Shaping a minibinder against a Leuconostoc DUF3892 protein

The starting design was a 78-residue minibinder modelled against a DUF3892 domain-containing protein from Leuconostoc. All structures and outcomes described here were computed, and none was measured.

Target sequence: MTKYYIYKVHYTDNHDQFDEVEVFRTIDGQKFSIKTTTKIKRDAMIEKMMAGVIFETIHQKFGSTKWYRGKEIIIDDDSYIKTESSVKKSDNLGRLPEY

Starting binder sequence: MSRRERRRLARRIERLEDRLARRFPDAEVNVVYDGRDDDSAIWVFIARGDDLLLVPLPPDAGEADYERLIRYLRRRLQ

Folding the sequences together gives this model.
Amino acid sequence: MTKYYIYKVHYTDNHDQFDEVEVFRTIDGQKFSIKTTTKIKRDAMIEKMMAGVIFETIHQKFGSTKWYRGKEIIIDDDSYIKTESSVKKSDNLGRLPEY
Amino acid sequence: MSRRERRRLARRIERLEDRLARRFPDAEVNVVYDGRDDDSAIWVFIARGDDLLLVPLPPDAGEADYERLIRYLRRRLQ
Repeated sequence: MTKYYIYKVHYTDNHDQFDEVEVFRTIDGQKFSIKTTTKIKRDAMIEKMMAGVIFETIHQKFGSTKWYRGKEIIIDDDSYIKTESSVKKSDNLGRLPEY
Repeated sequence: MSRRERRRLARRIERLEDRLARRFPDAEVNVVYDGRDDDSAIWVFIARGDDLLLVPLPPDAGEADYERLIRYLRRRLQ
């Protein structure tokens, strides 16, 4: 099953939506290259999620090379993209590095 | 989870992390407990060169699970 780990995000100027994410693609749901990244635009991400592709965030803490699991991405009832349920009308992928 | 249970789990995680670091000396290992309500697991992150591998274990994993994990990691990190 194809899965992507989101490690950086680009938000629009007003920060209410992201327009692009930088991800690692998993080979088999568990193993992936940290050297090779791909950028996925918001609309393409939604299309992949509707086709059953799982997106989850992944983190490195400041000053550490260790990786930590993030949260699975959800699409709320108003089509905002989030790591957790919220009444706020905006995308929110948690604390990720922005580019 | 109780204070005693948290300390016992932390020691188990530290021992597993040290064991994996000894068995894979050229890899960076991180072992963490993820206590989500319906998805609790001990997660093993092991990075070698440009590859990262993520493997979940049940929170009550024991020695047999660790030996199976080590055999699996040897296969995947060649």

The binder's third strand lay along target residues Q30 to I34, paired through backbone hydrogen bonds from binder D50, L52 and L54. The two leucines rested on the target's Y5, F32, I34 and W67. Binder strands 1 and 2 covered target T65 to R69, with F45 against the target's W67, Y68 and R69. Acidic binder residues formed salt bridges with target K31, K35, K66 and R69, while Y72 and R76 on the binder's second helix reached target Q30 and D28, respectively. Every change below was made in the binder, starting from the best design so far.

Step 1. With W43→E/F45→D/D51→R, the binder was expected to bind much less tightly. No reliable pose emerged. Two aromatic rings that had covered the target's W67 to R69 stretch became acids, and a positive charge replaced the salt-bridge partner of target K31. Lost packing and charge repulsion were both plausible causes.

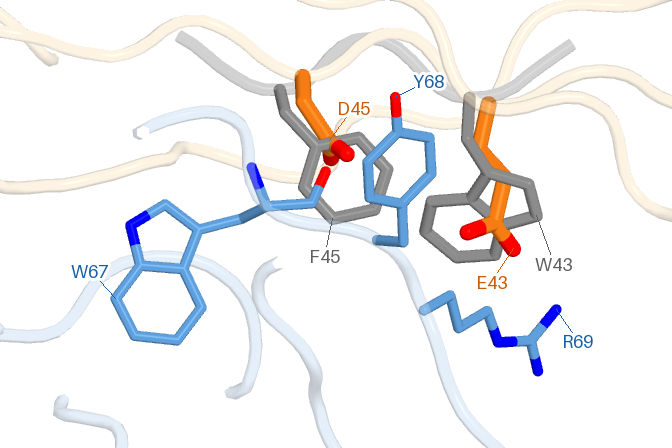
F45→D and W43→E overlaid on the earlier pose near target W67, Y68 and R69, with old side chains gray, new ones orange and target residues blue. These views use one predicted model apiece and draw its polar contacts as dashes; some don't hold up in repeat predictions, and the text doesn't count them.

Step 2. R36→Y/L53→A/L54→Q produced far looser predicted binding than the best design so far. Binder L53 had rested on target Q30 and K31, L54 on Y5 and F32, and R36 on R69. The new complex could not be modelled with confidence. Stripping nonpolar surface from the pairing strand may have hurt, but the loop change could also have contributed.

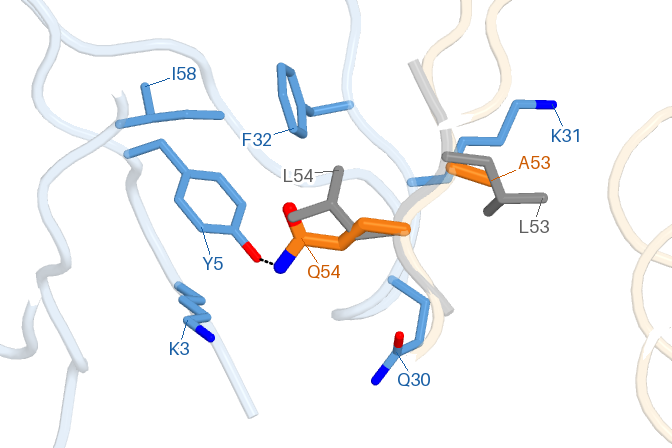
L54→Q and L53→A beside target Y5, Q30, K31 and F32.

Step 3. The Y72→H variant was predicted to bind about as strongly as the best design so far. Histidine kept tyrosine's hydrogen bond to target Q30, and binder R76 gained one to the same residue. Either polar ring apparently served, and the change was not kept.

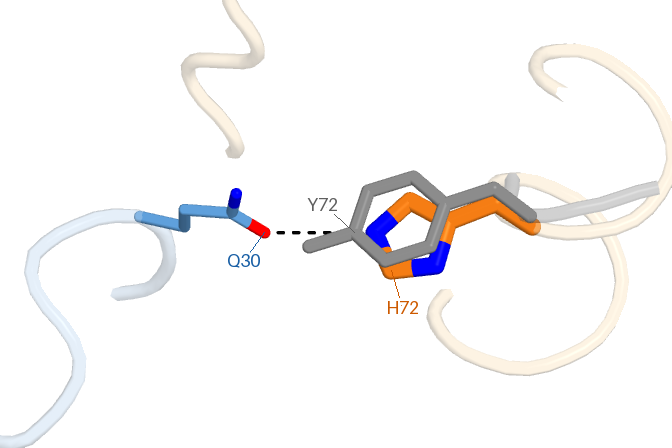
Y72→H beside target Q30.

Step 4. With D50→S/L52→D/L54→D, predicted binding fell sharply, and the binder's placement became uncertain. Binder D50 had formed a salt bridge with target K35, and the leucines had covered the nonpolar patch around target F32. Carboxylates there would have to shed water with little compensation, a likely cost.

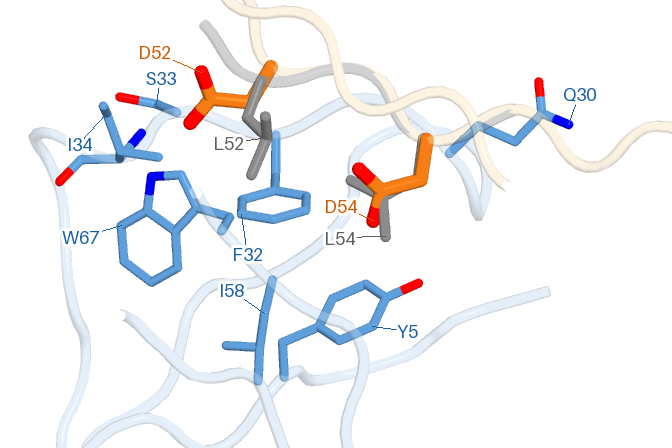
L52→D and L54→D overlaid on the earlier pose near target Y5, F32, I34 and W67.

Step 5. L52→V/L54→D/Y72→L gave looser predicted binding, without a dependable pose. Valine shortened the side chain that had reached target I34 and W67, aspartate put charge where leucine had met target Y5 and F32, and leucine at 72 could not hydrogen-bond to target Q30. Their separate effects remained unknown.

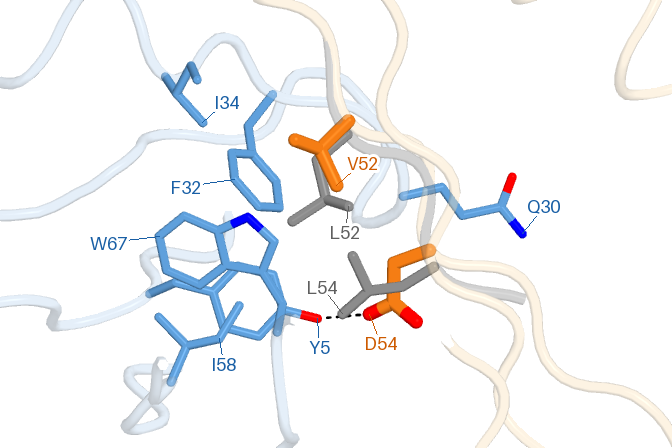
L52→V and L54→D near target Y5, F32, I34 and W67.

Step 6. The F45→W variant was predicted to bind less strongly than the best design so far. Phenylalanine, on strand 2, had fitted against target W67, Y68 and R69. Tryptophan yielded no trustworthy pose, suggesting that its larger ring system did not fit the available space.

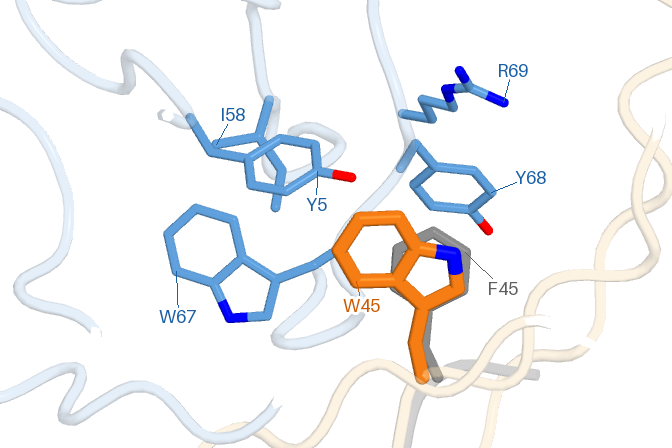
F45→W beside target W67, Y68 and R69.

Step 7. With N30→I/D50→N/L53→Q, the binder was expected to bind far less tightly, and its position was unresolved. Binder N30 had hydrogen-bonded to the backbone of target W67, which an isoleucine side chain cannot do. The other changes removed the charge facing target K35 and the leucine lying on target Q30 and K31. Any of these could have mattered.

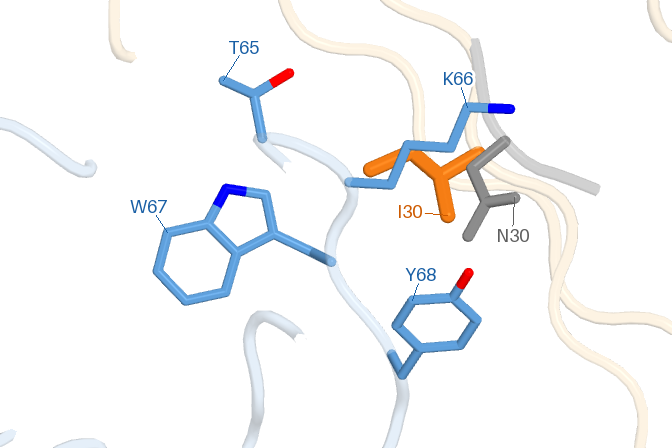
N30→I overlaid on the earlier pose near target T65, K66, W67 and Y68.

Step 8. L52→Q produced looser predicted binding. Leucine had nestled against target F32, I34 and W67, whereas the glutamine variant had no convincing pose. Glutamine is similar in size but ends in a polar amide, so this lone change suggested that the site needed a nonpolar side chain.

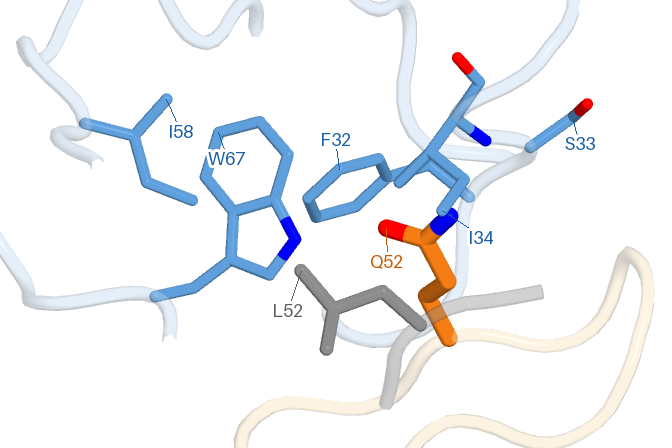
L52→Q overlaid on the earlier pose near target F32, I34 and W67.

Step 9. The V32→T/D39→E/W43→Y variant was predicted to bind about as strongly as the best design so far. Threonine still touched target Y68. Glutamate kept the salt bridge to target R69 but approached the like-charged target E72, while tyrosine lay against R69 and added a hydrogen bond. Binder R36 and L54 lost packing on target R69 and F32, respectively. Gains and losses may have cancelled, and the changes were dropped.

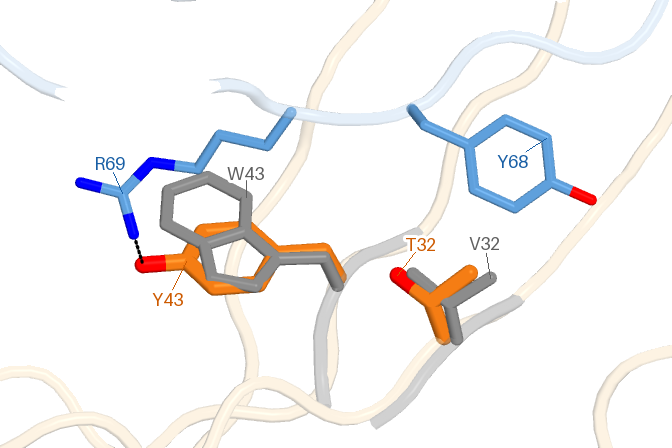
W43→Y and V32→T beside target Y68 and R69.

Step 10. With L54→I/D65→E/Y72→Q, the binder was expected to bind much more tightly, and this became the best design so far. Isoleucine kept the contacts with target Y5, F32 and Q30, glutamine kept the hydrogen bond to Q30, and neither acid at binder position 65 steadily touched the target.

The contacts shifted mainly around them. Binder F45 reached target I58, V55 met target Q30, and L52 traded packing on target F32 for F24, while L53 and R76 lost some packing. Isoleucine branches close to the backbone and favors strands, so it may have reseated this edge, but no change could be credited alone.

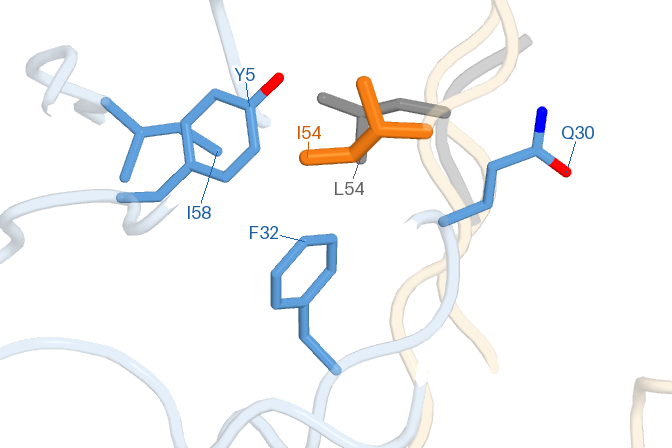
L54→I beside target Y5, Q30, F32 and I58.

Step 11. E28→D/L52→D/R76→M gave far looser predicted binding and no credible pose. The changes shortened the side chain hydrogen-bonded to target T65, placed an acid where leucine had met target F24, I34 and W67, and removed the salt bridge to target D28. Step 8 made position 52 a likely contributor.

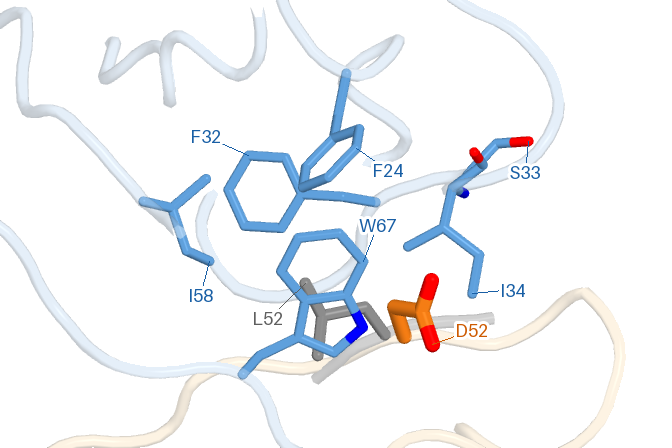
L52→D overlaid on the earlier pose near target F24, I34 and W67.

Step 12. The R36→S/Q72→Y/R76→W variant was predicted to bind much less strongly than the best design so far. Serine lost arginine's contacts with target R69 and G70, and tyrosine hydrogen-bonded to target D28 instead of Q30. Tryptophan leaned on target K31 but gave up arginine's bonds to D28, Q30 and K31. Binder V55 also left target Q30. Disrupting this polar network probably outweighed the new packing.

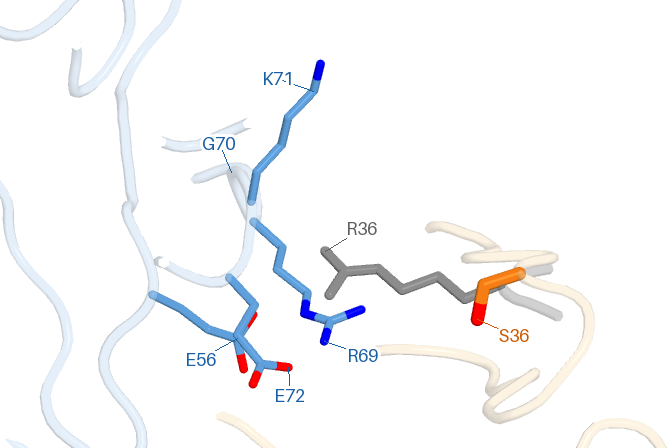
R36→S near target E56, R69 and G70.

Step 13. With I54→M, the binder was expected to bind far less tightly. Methionine touched the same target residues, Y5, F32 and Q30, yet the new contacts that binder F45, L52 and V55 had made in step 10 vanished, and L52 and L53 resumed their earlier packing. Being nonpolar was apparently not enough, as shape at position 54 seemed to govern how its neighbors sat.

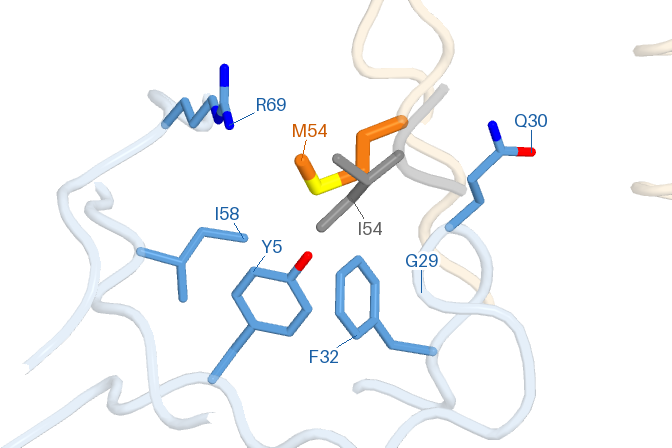
I54→M beside target Y5, Q30, F32 and I58.

Step 14. R36→K produced roughly equivalent predicted binding and was not kept. Arginine in this loop had touched target R69 despite their like charges and hydrogen-bonded to the backbone of target G70. Lysine made no lasting contact, while binder D34 gained packing on R69. The arginine's contacts thus seemed dispensable, pointing toward the helix changes in step 12.

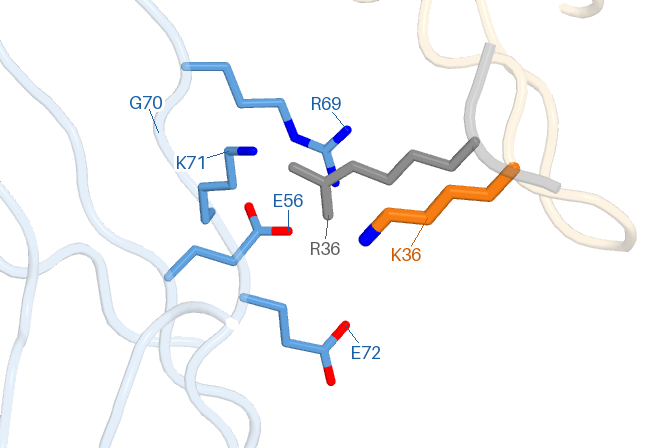
R36→K near target E56, R69 and G70.

Step 15. The F45→L variant was predicted to bind more strongly and became the best design so far. Leucine still lay against target W67, Y68 and R69 but no longer reached I58, and binder R36 stopped packing on R69. These losses did not explain the gain. Together with step 6, the result suggested that a smaller nonpolar side chain fitted more comfortably.

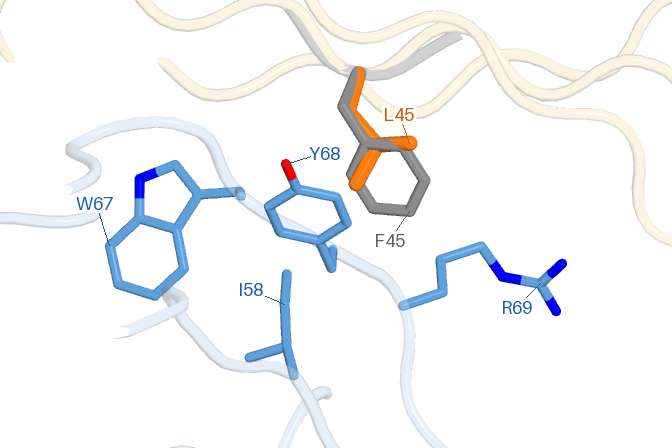
F45→L beside target I58, W67, Y68 and R69.

Step 16. With L52→F, predicted binding weakened greatly. The ring kept target I34 and W67 and gained F32 and I58, but lost F24. Binder L45 came away from target R69, and binder V55 and Q72 from target Q30. The extra bulk probably displaced the binder, costing more elsewhere than it earned locally.

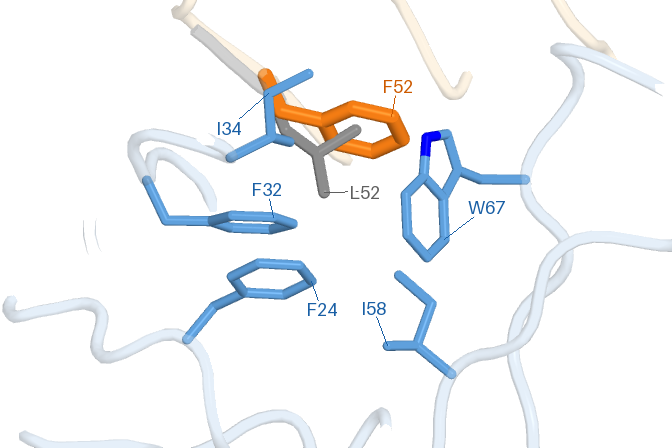
L52→F beside target F24, F32, I34, I58 and W67.

Step 17. W43→D/L45→K/D51→W gave far looser predicted binding, leaving the pose in doubt. Charged groups replaced side chains that had covered target W67 to R69, with lysine likely to repel that arginine. Tryptophan at 51 could not retain the salt bridge to target K31. As in step 1, the causes could not be separated.

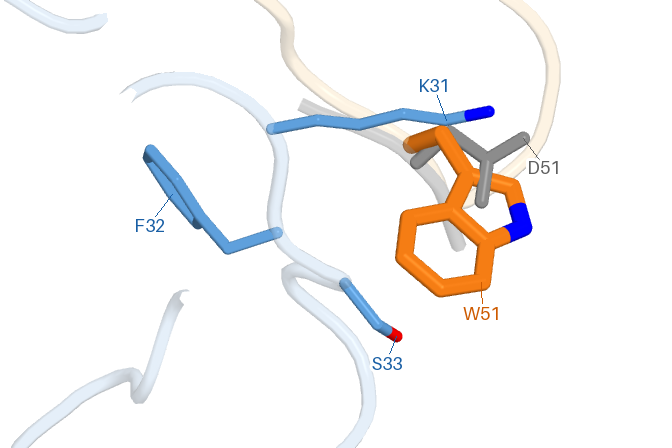
D51→W beside target K31, F32 and S33.

Step 18. The D51→A/L52→A/I54→K variant was predicted to bind much less strongly than the best design so far, and no arrangement was modelled confidently. The alanines removed the charge paired with target K31 and most of the side chain touching target F24, I34 and W67. Lysine brought positive charge to a position facing target Y5, F32 and R69, probably a further mismatch.

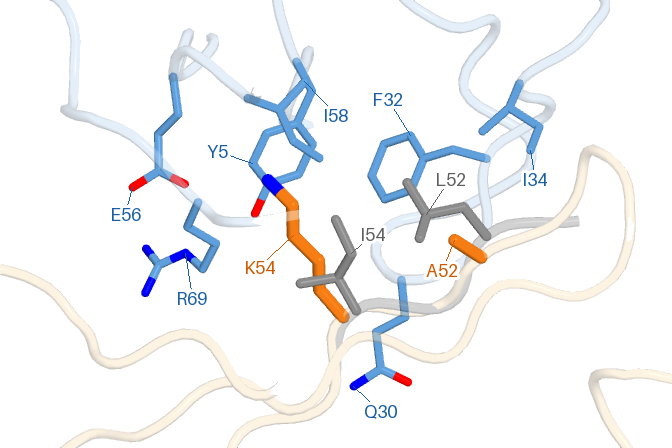
I54→K and L52→A overlaid on the earlier pose near target Y5, F32, I34, W67 and R69.

The best design overall came from step 15 and carried F45→L/L54→I/D65→E/Y72→Q. Its interface was modelled confidently, and it was predicted to bind far more tightly than the start.

Final binder sequence: MSRRERRRLARRIERLEDRLARRFPDAEVNVVYDGRDDDSAIWVLIARGDDLLIVPLPPDAGEAEYERLIRQLRRRLQ

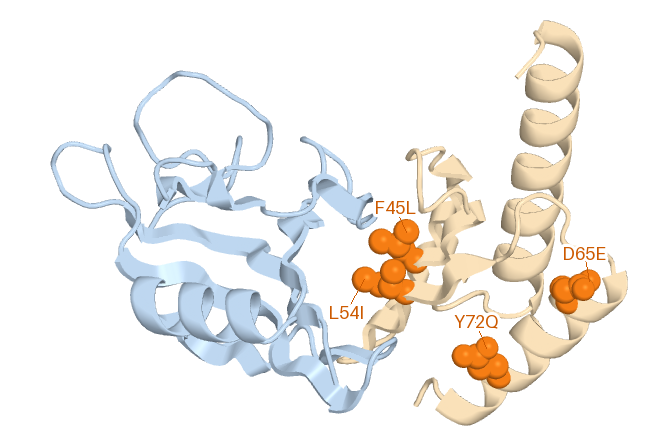
The final complex, with the target pale blue, the binder pale orange and side chains that differ from the start as orange spheres.

For this target, the predictions favored a binder strand paired with target Q30 to I34 and supported by medium-sized aliphatic side chains. They preferred leucine at binder 52 against target F24, I34 and W67, isoleucine at binder 54 against target Y5 and F32, and leucine at binder 45 against target W67 to R69.

Around that core, the favored design kept binder acids E17, D34 and D51 opposite target K66, R69 and K31, respectively. It also kept binder N30 bonded to the target backbone, R76 paired with target D28, and a hydrogen-bonding side chain at binder 72 for target Q30. Of these positions, only 72 was changed alone, so the evidence for the others was weaker. Binder positions 32, 36, 39 and 43 appeared to tolerate conservative changes.

The predictions argued against tryptophan at binder 45, phenylalanine or glutamine at 52, methionine at 54 and, from combined changes only, charge at any of those core positions.